A proline set within a helix lies at the heart of this site on bacterial D-aminoacyl-tRNA deacylase, with hydrophobic and acidic side chains around it. An 87-residue minibinder is modelled with three β-strands laid across this surface. All structures and outcomes described here come from computation, and none has been measured in an experiment.

Target sequence: MKVVIQRVSEASVTVNQEEISRISSGFLLLIGVSEEDTQEDADWLVKKVVQLRVFSDDSGKMNRSIQDIQGEILCVSQFTLFADYKKGNRPSFIKAAKPDIAIPLFEYFKAQISKYQIPVKSGVFGADMKVSLLNDGPVTILMDSKTKE

Starting binder sequence: SDDDDDDDDEKVLETDTYNIKAKDGEYILVIYGEITAKQFRKAKKAIKKELDRLKAAGVDDPKKYEKAAKKLAKKLGVKVKLLKLPQ

Predicted structure:
């Protein structure tokens, strides 16, 4: 399972010209689910995201977690994180999970974040989403549960 | 007739969840499908009502929740998945 983490001062999702979700300071998460993923992949990533210390303390060092700042998380499903682009210039996404695997694990991922008492909002799975964000930093971190690097 | 928004006629991927306290821990039931928003609202309402009835009856077996939800989901054109939450 892959997650792209962007530290934001604000983020929102618009579908059909209507804003359906919005957060202030926290994380935008772009979440890609593979065919091989299980609840264990989601649990590992959720723990890493929640514990990630990328918010400034009083001395200006990145020593605070999203819980320390009482931040919010906006979850967006992003199967294109599994793009295979090595052959030609049209990417394929064959390793991305189909909806029957991806949807339950995406909902599970959100449920696991909520257990940490962090407000969780999301886009609409599979919709044509307009994602707006202000990357505050910038800070962008890629995590992959399979490589754990 | 008093028609809903025409955008509700489009089939999209819909999802919602229901929390279950069972004897061996907590679960989520994920309700999902490629369906119109109107049909999904009806399906999730019917499924959640039946699950509320089981909860009120003191049912603590997660398999009974899953079985009841699957029966309705098949009839209503949606899918369900039961996932155990870690302790």
């Amino acid at each position: 399972m892959k997650v792209v983490i962007q530290r934001v001062s604000e983020a929102s999702v618009t579908v059909n010209q209507e804003e359906i979700s919005r957060i202030s300071s926290g994380f935008l998460l772009l979440i890609g689910v593979s065919e091989e993923d299980t609840q264990e992949d989601a649990d590992w990533l959720v723990k890493k995201v929640v514990q990630l210390r990328v918010f400034s303390d009083d001395s200006g060092k990145m020593n605070r977690s999203i819980q320390d700042i009482q931040g919010e998380i906006l979850c967006v499903s992003q199967f294109t994180l599994f793009a295979d682009y090595k052959k030609g210039n049209r990417p394929s996404f064959i390793k991305a999970a189909k909806p029957d695997i991806a949807i339950p694990l995406f909902e599970y991922f959100k449920a696991q974040i909520s257990k940490y008492q962090i407000p969780v909002k999301s886009g609409v799975f599979g919709a044509d989403m307009k994602v707006s964000l202000l990357n505050d930093g910038p800070v962008t971190i890629l995590m992959d549960s399979k490589t754990k690097e | 007739s008093d028609d809903d928004d025409d955008d509700d006629d489009e089939k999209v991927l819909e999802t919602d969840t229901y929390n279950i306290k069972a004897k061996d821990g907590e679960y989520i039931l994920v309700i999902y499908g490629e369906i119109t928003a109107k049909q999904f609202r009806k399906a999730k309402k019917a499924i959640k009502k039946e699950l509320d009835r089981l909860k009120a009856a003191g049912v603590d077996d997660p398999k009974k929740y899953e079985k009841a939800a699957k029966k309705l989901a098949k009839k209503l054109g949606v899918k369900v998945k039961l996932l155990k939450l870690p302790q």

At the start, the binder's first strand meets target I103, E107 and F125. Its second and third strands cover the proline, target P104, and extend to target D100 on one side and Y108 on the other.

## Candidate 1: T15S

If T15S is introduced into the binder, predicted binding improves greatly. In the first strand, T15 lies against target I103 and E107 and hydrogen-bonds to E107. Serine keeps that bond but leaves I103, while binder L13 gains contact with target P99. Removing the threonine methyl may let the strand settle more favorably. The mutation is carried forward.

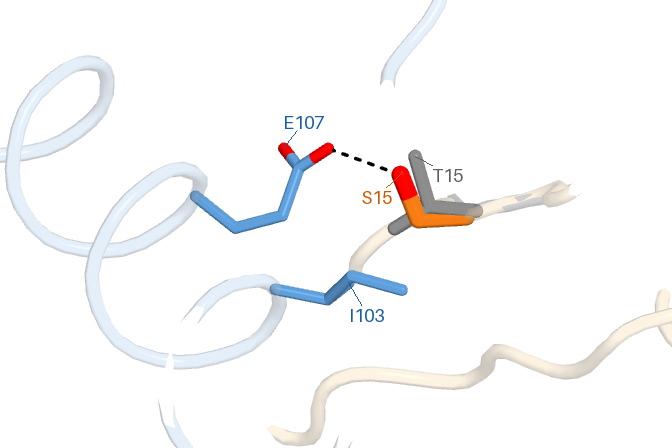
T15S is shown beside target I103 and E107, with the old side chain gray, the new one orange and target residues blue. In every panel, a dashed line is a polar contact in that particular model; some don't hold up in repeat predictions, and the text doesn't count them.

## Candidate 2: L13Y and L83M

The L13Y/L83M form of the binder is predicted to grip the target more tightly. Y13 touches target P99, I103 and F125, as leucine does, and M83 in the third strand retains target Q39, P104 and Y108. Since the partners are unchanged, the gain may lie in the fit of a broader ring or a more flexible chain, though their contributions cannot be separated here. Both mutations join T15S in the best design so far.

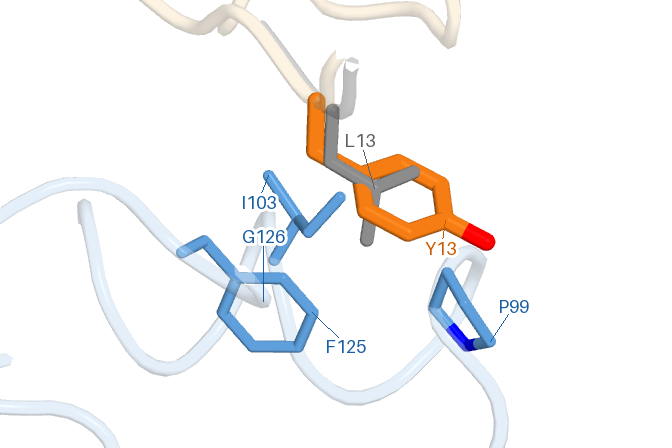
L13Y is shown with target P99, I103, F125 and G126.

## Candidate 3: K81Y

For this binder, K81Y is expected to hinder binding severely. The third-strand lysine rests against target P104, whereas the variant cannot be placed reliably on the target. A rigid ring may be too bulky for a space that accepts lysine's slender chain, and K81 stays.

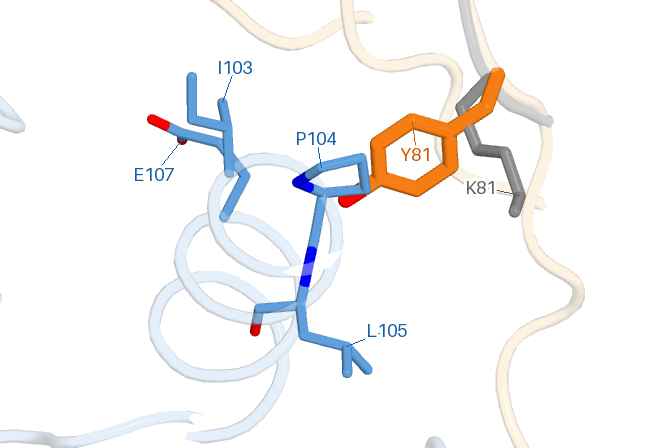
K81Y is overlaid on the earlier design's pose, near target I103, P104, L105 and E107.

## Candidate 4: Y32K and M83F

If Y32K and M83F are introduced, modelled binding weakens sharply. Y32, in the second strand, hydrogen-bonds to target D100 and covers I103 and P104, while binder M83 reaches target Q39, P104 and Y108. No dependable complex emerges for the variant. Either the loss of a ring at 32 or crowding at 83 could be responsible, and neither mutation is kept.

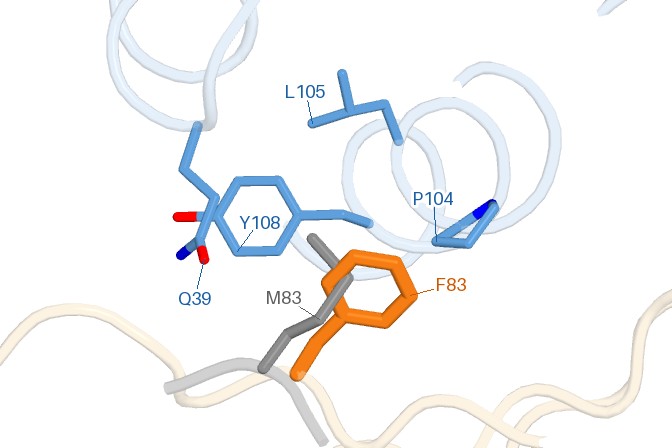
M83F is overlaid on the earlier design's pose, among target Q39, P104, L105 and Y108.

## Candidate 5: K79V

The K79V form is predicted to hold the target far less tightly. K79, in the third strand, forms a salt bridge with target D100, but the short, uncharged valine makes no persistent contact with the target. This single mutation suggests that the charge pair is an important anchor, and lysine is retained.

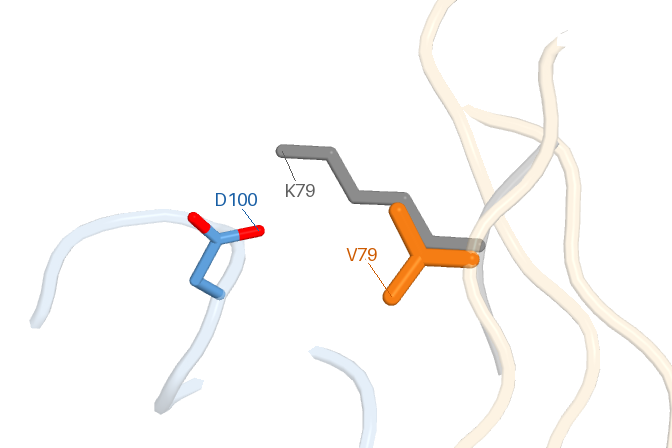
K79V is shown with target D100.

## Candidate 6: Y32F and M83L

For this binder, Y32F with M83L hinders computed binding. Phenylalanine still touches target D100, I103 and P104, but lacks the hydroxyl that bonds to D100. Binder L83 keeps the partners of methionine. The missing hydrogen bond is a plausible cost, although the altered shape at 83 could also explain the result. The pair is set aside.

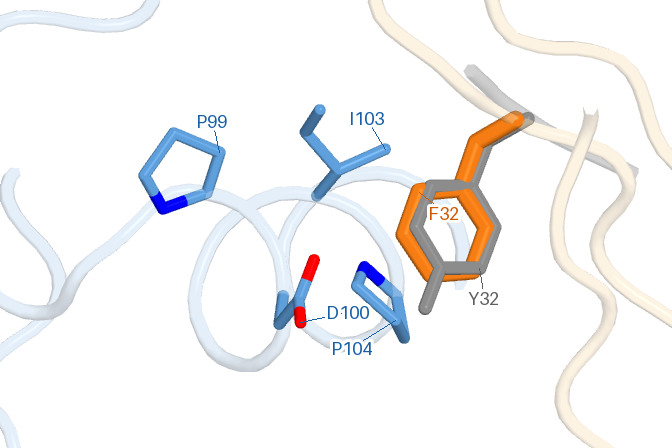
Y32F is shown with target P99, D100, I103 and P104.

## Candidate 7: K81Y and M83T

If K81Y and M83T are introduced, binding is expected to weaken greatly. Both original side chains lie against target P104, and with them replaced the binder's position becomes uncertain. K81Y already has this effect alone, so the rejected pair says little about threonine at 83.

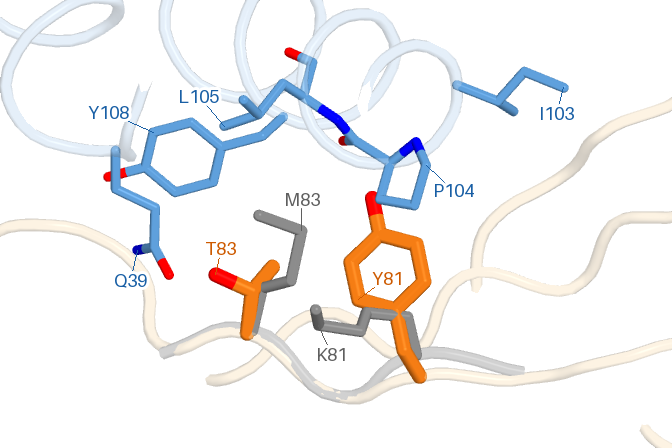
M83T and K81Y are overlaid on the earlier design's pose, with target Q39, I103, P104, L105 and Y108.

## Candidate 8: S1G and M83L

The S1G/M83L form grips the target less tightly in the prediction. Neither serine nor glycine at the binder's N-terminus stays in contact with the target, and L83 still meets target Q39, P104 and Y108. The contacts therefore do not explain the decline, though its location makes M83L the likelier cause. Neither mutation is adopted.

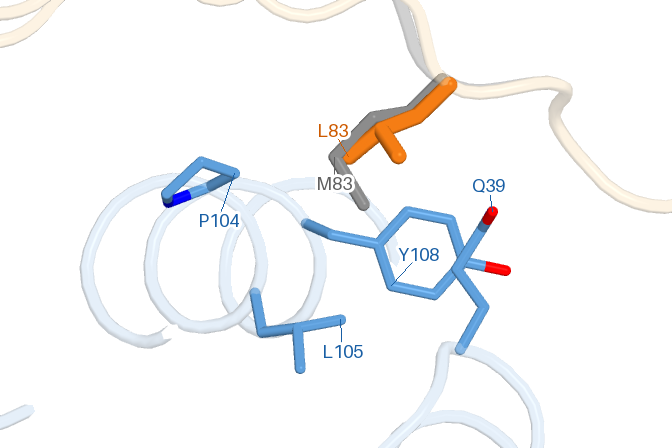
M83L is shown with target Q39, P104, L105 and Y108.

## Candidate 9: S15V and K81M

For this binder, S15V with K81M is predicted to hinder binding strongly. Valine cannot supply serine's hydrogen bond to target E107, and methionine removes the charge from the side chain lying over target P104. Either loss may matter, but the variant has no trustworthy bound arrangement in which to examine them. Both mutations are dropped.

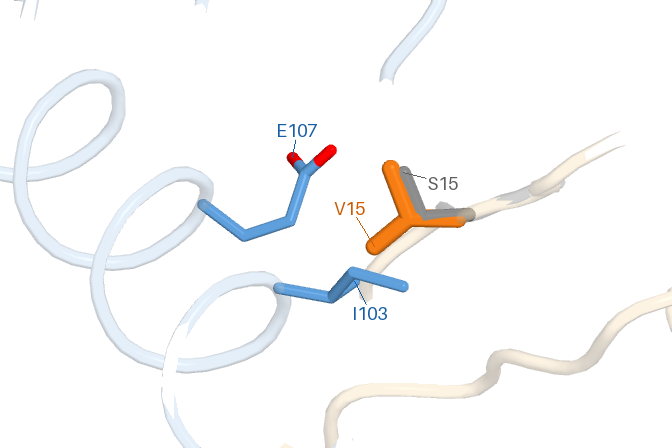
S15V is overlaid on the earlier design's pose, beside target I103 and E107.

## Candidate 10: Y13S and K81Y

If Y13S and K81Y are introduced, predicted binding falls steeply. Serine is probably too small to span target P99, I103 and F125 as tyrosine does. However, the complex is poorly defined, just as it is when K81Y alone alters the contact with target P104, so the cost of Y13S is unknown. The best design so far is unchanged.

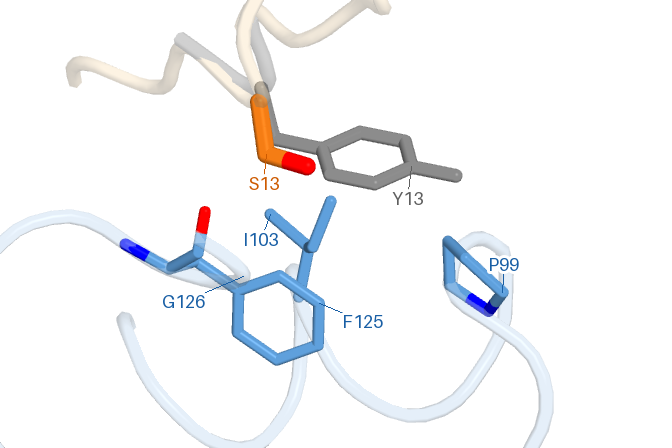
Y13S is overlaid on the earlier design's pose, with target P99, I103, F125 and G126.

## Candidate 11: Y32M

The Y32M form is expected to grip the target less tightly. Methionine preserves the hydrophobic contact with target I103 and P104, but neither touches D100 nor hydrogen-bonds to it. Tyrosine appears better suited because it offers a nonpolar face and a polar tip together, and it stays in place.

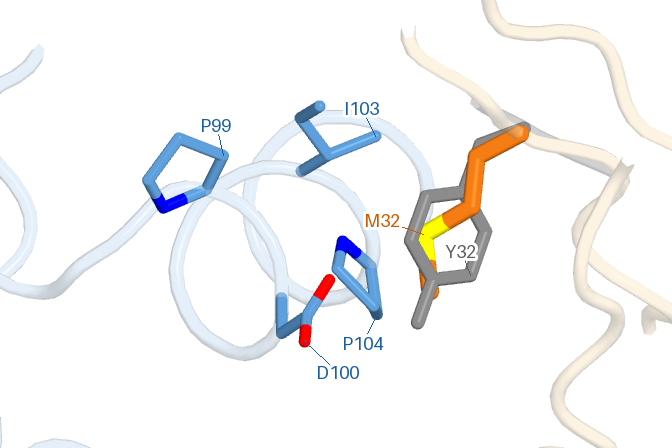
Y32M is shown with target P99, D100, I103 and P104.

## Candidate 12: Y13L and V30M

For this binder, Y13L with V30M greatly hinders modelled binding. Y13 covers the patch around target F125, and binder V30, in the second strand, sits against target P104 and E107. The variant finds no convincing placement and is discarded. Because earlier designs accommodate leucine at 13, crowding by the longer M30 is a reasonable but unproven explanation.

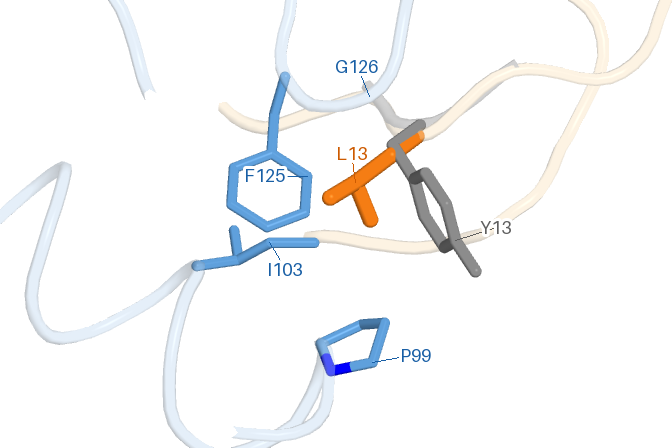
Y13L is overlaid on the earlier design's pose, with target P99, I103, F125 and G126.

## Candidate 13: V30L and M83T

If V30L and M83T are introduced, computed binding becomes much weaker. Both positions normally touch target P104, but the new contacts cannot be assigned with confidence. Leucine may overfill the space at 30, or threonine may be too short and polar to lie between target Q39 and Y108. V30 and M83 are retained.

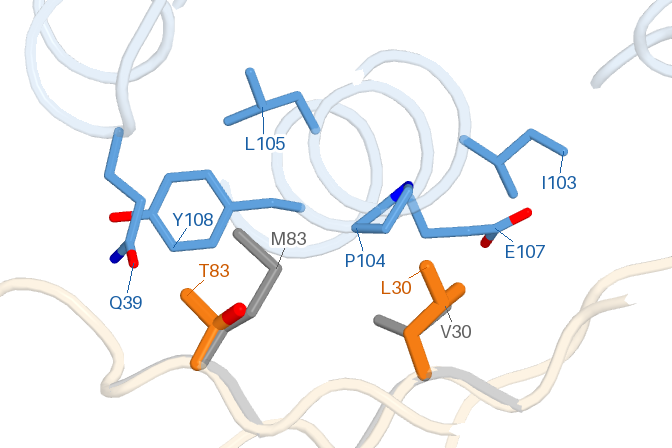
V30L and M83T are overlaid on the earlier design's pose, with target Q39, I103, P104, L105, E107 and Y108.

## Candidate 14: K79G

The K79G form is predicted to bind far less tightly. Glycine removes the side chain that pairs with target D100, and the binder no longer docks in a well-defined way. Glycine may also loosen the strand, but valine, which suits strands, fares poorly too, so the lost salt bridge is the simpler shared explanation. K79 again stays.

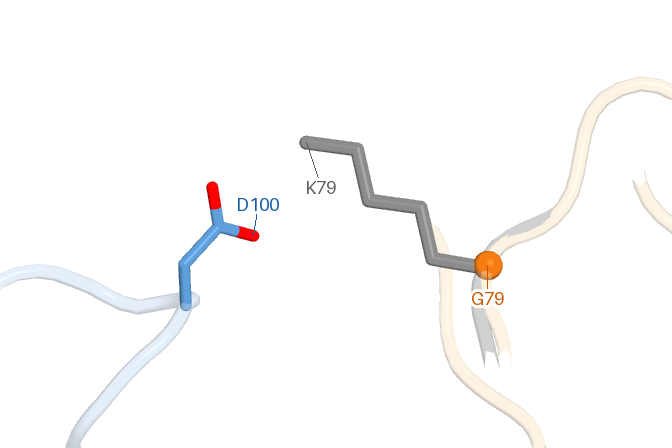
K79G is overlaid on the earlier design's pose, beside target D100.

## Candidate 15: K11L and P86A

For this binder, K11L with P86A is predicted to help binding greatly. Loop position 11 has no lasting target contact before or after. In the C-terminal loop, P86 lies against target Y108 and Q112 and makes a backbone hydrogen bond to K115, whereas the backbone of A86 bonds to Y108 and Q112. Binder L85 also gains contact with target Q112, while binder Y32 loses its hydrogen bond to target D100.

Alanine has the backbone NH that proline lacks and allows more freedom, which may let the loop reseat, although a contribution from K11L cannot be excluded. Both mutations are carried forward.

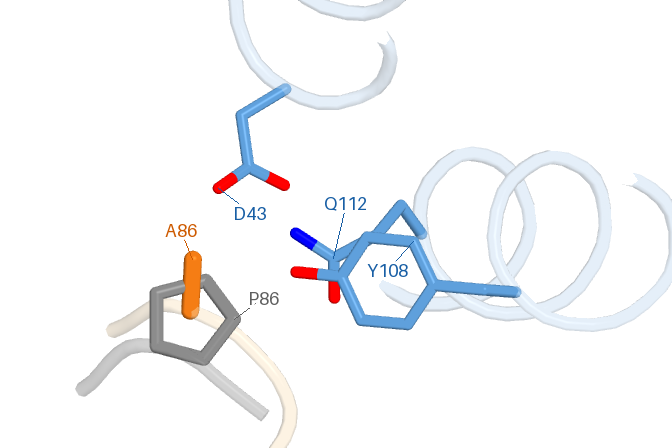
P86A is shown with target D43, Y108 and Q112.

## Candidate 16: M83L

If M83L alone is introduced into the best design so far, predicted binding weakens sharply. Leucine keeps target P104 and Y108 but loses Q39. In addition, binder I28 parts from target Y108, and binder L85 from target Q112. The longer, unbranched methionine seems to seat this whole region better, in agreement with the declines in candidates 6 and 8. M83 is retained.

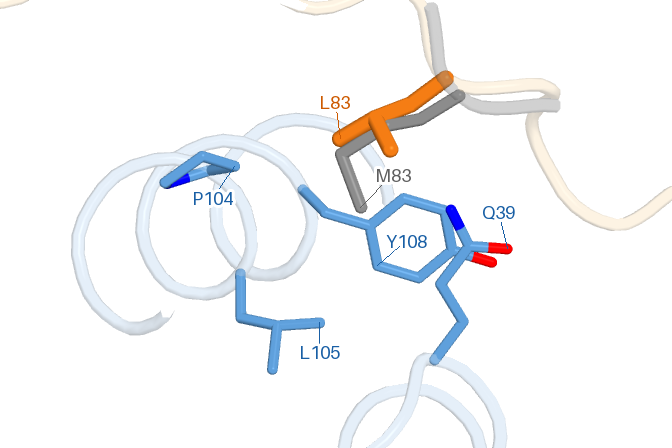
M83L is shown among target Q39, P104, L105 and Y108.

## The resulting design and the preferences of the site

The best design overall is candidate 15, which carries K11L, L13Y, T15S, L83M and P86A and is predicted to bind far better than the starting design.

Final binder sequence: SDDDDDDDDELVYESDTYNIKAKDGEYILVIYGEITAKQFRKAKKAIKKELDRLKAAGVDDPKKYEKAAKKLAKKLGVKVKLMKLAQ

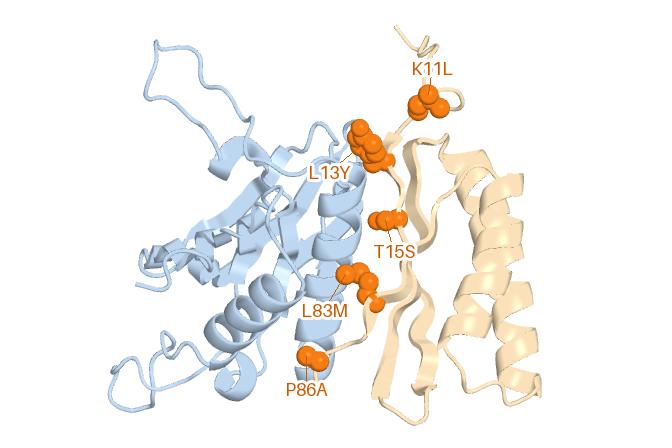
The final complex is shown with the target pale blue, the binder pale orange and the side chains that differ from the start as orange spheres.

The predictions favor a binder that fits closely around target P104, with a compact V30, a slender K81 and a flexible M83 that also reaches target Q39 and Y108. They favor tyrosine at binder position 32 over target I103 and P104, although its hydrogen bond to D100 is absent from the best design. Binder Y13 covers target P99, I103 and F125, and binder I28 supplies hydrophobic contact with target Y108 and A111.

Around this core, the favored polar partners are a lysine at 79 for target D100 and a small serine at 15 for target E107. The final model also pairs binder E26 with target K115. Near the binder's C-terminus, L85 lies against the helix and the A86 backbone bonds to target Y108 and Q112, an arrangement obtained together with K11L.

The clearest things to avoid, on the computed evidence, are removal of the lysine at 79, tyrosine at 81, leucine at 83 and methionine at 32. Larger side chains at 30, valine at 15, serine at 13, lysine or phenylalanine at 32, and threonine or phenylalanine at 83 also appear in poorer candidates, but only alongside another mutation, so the case against each is less certain.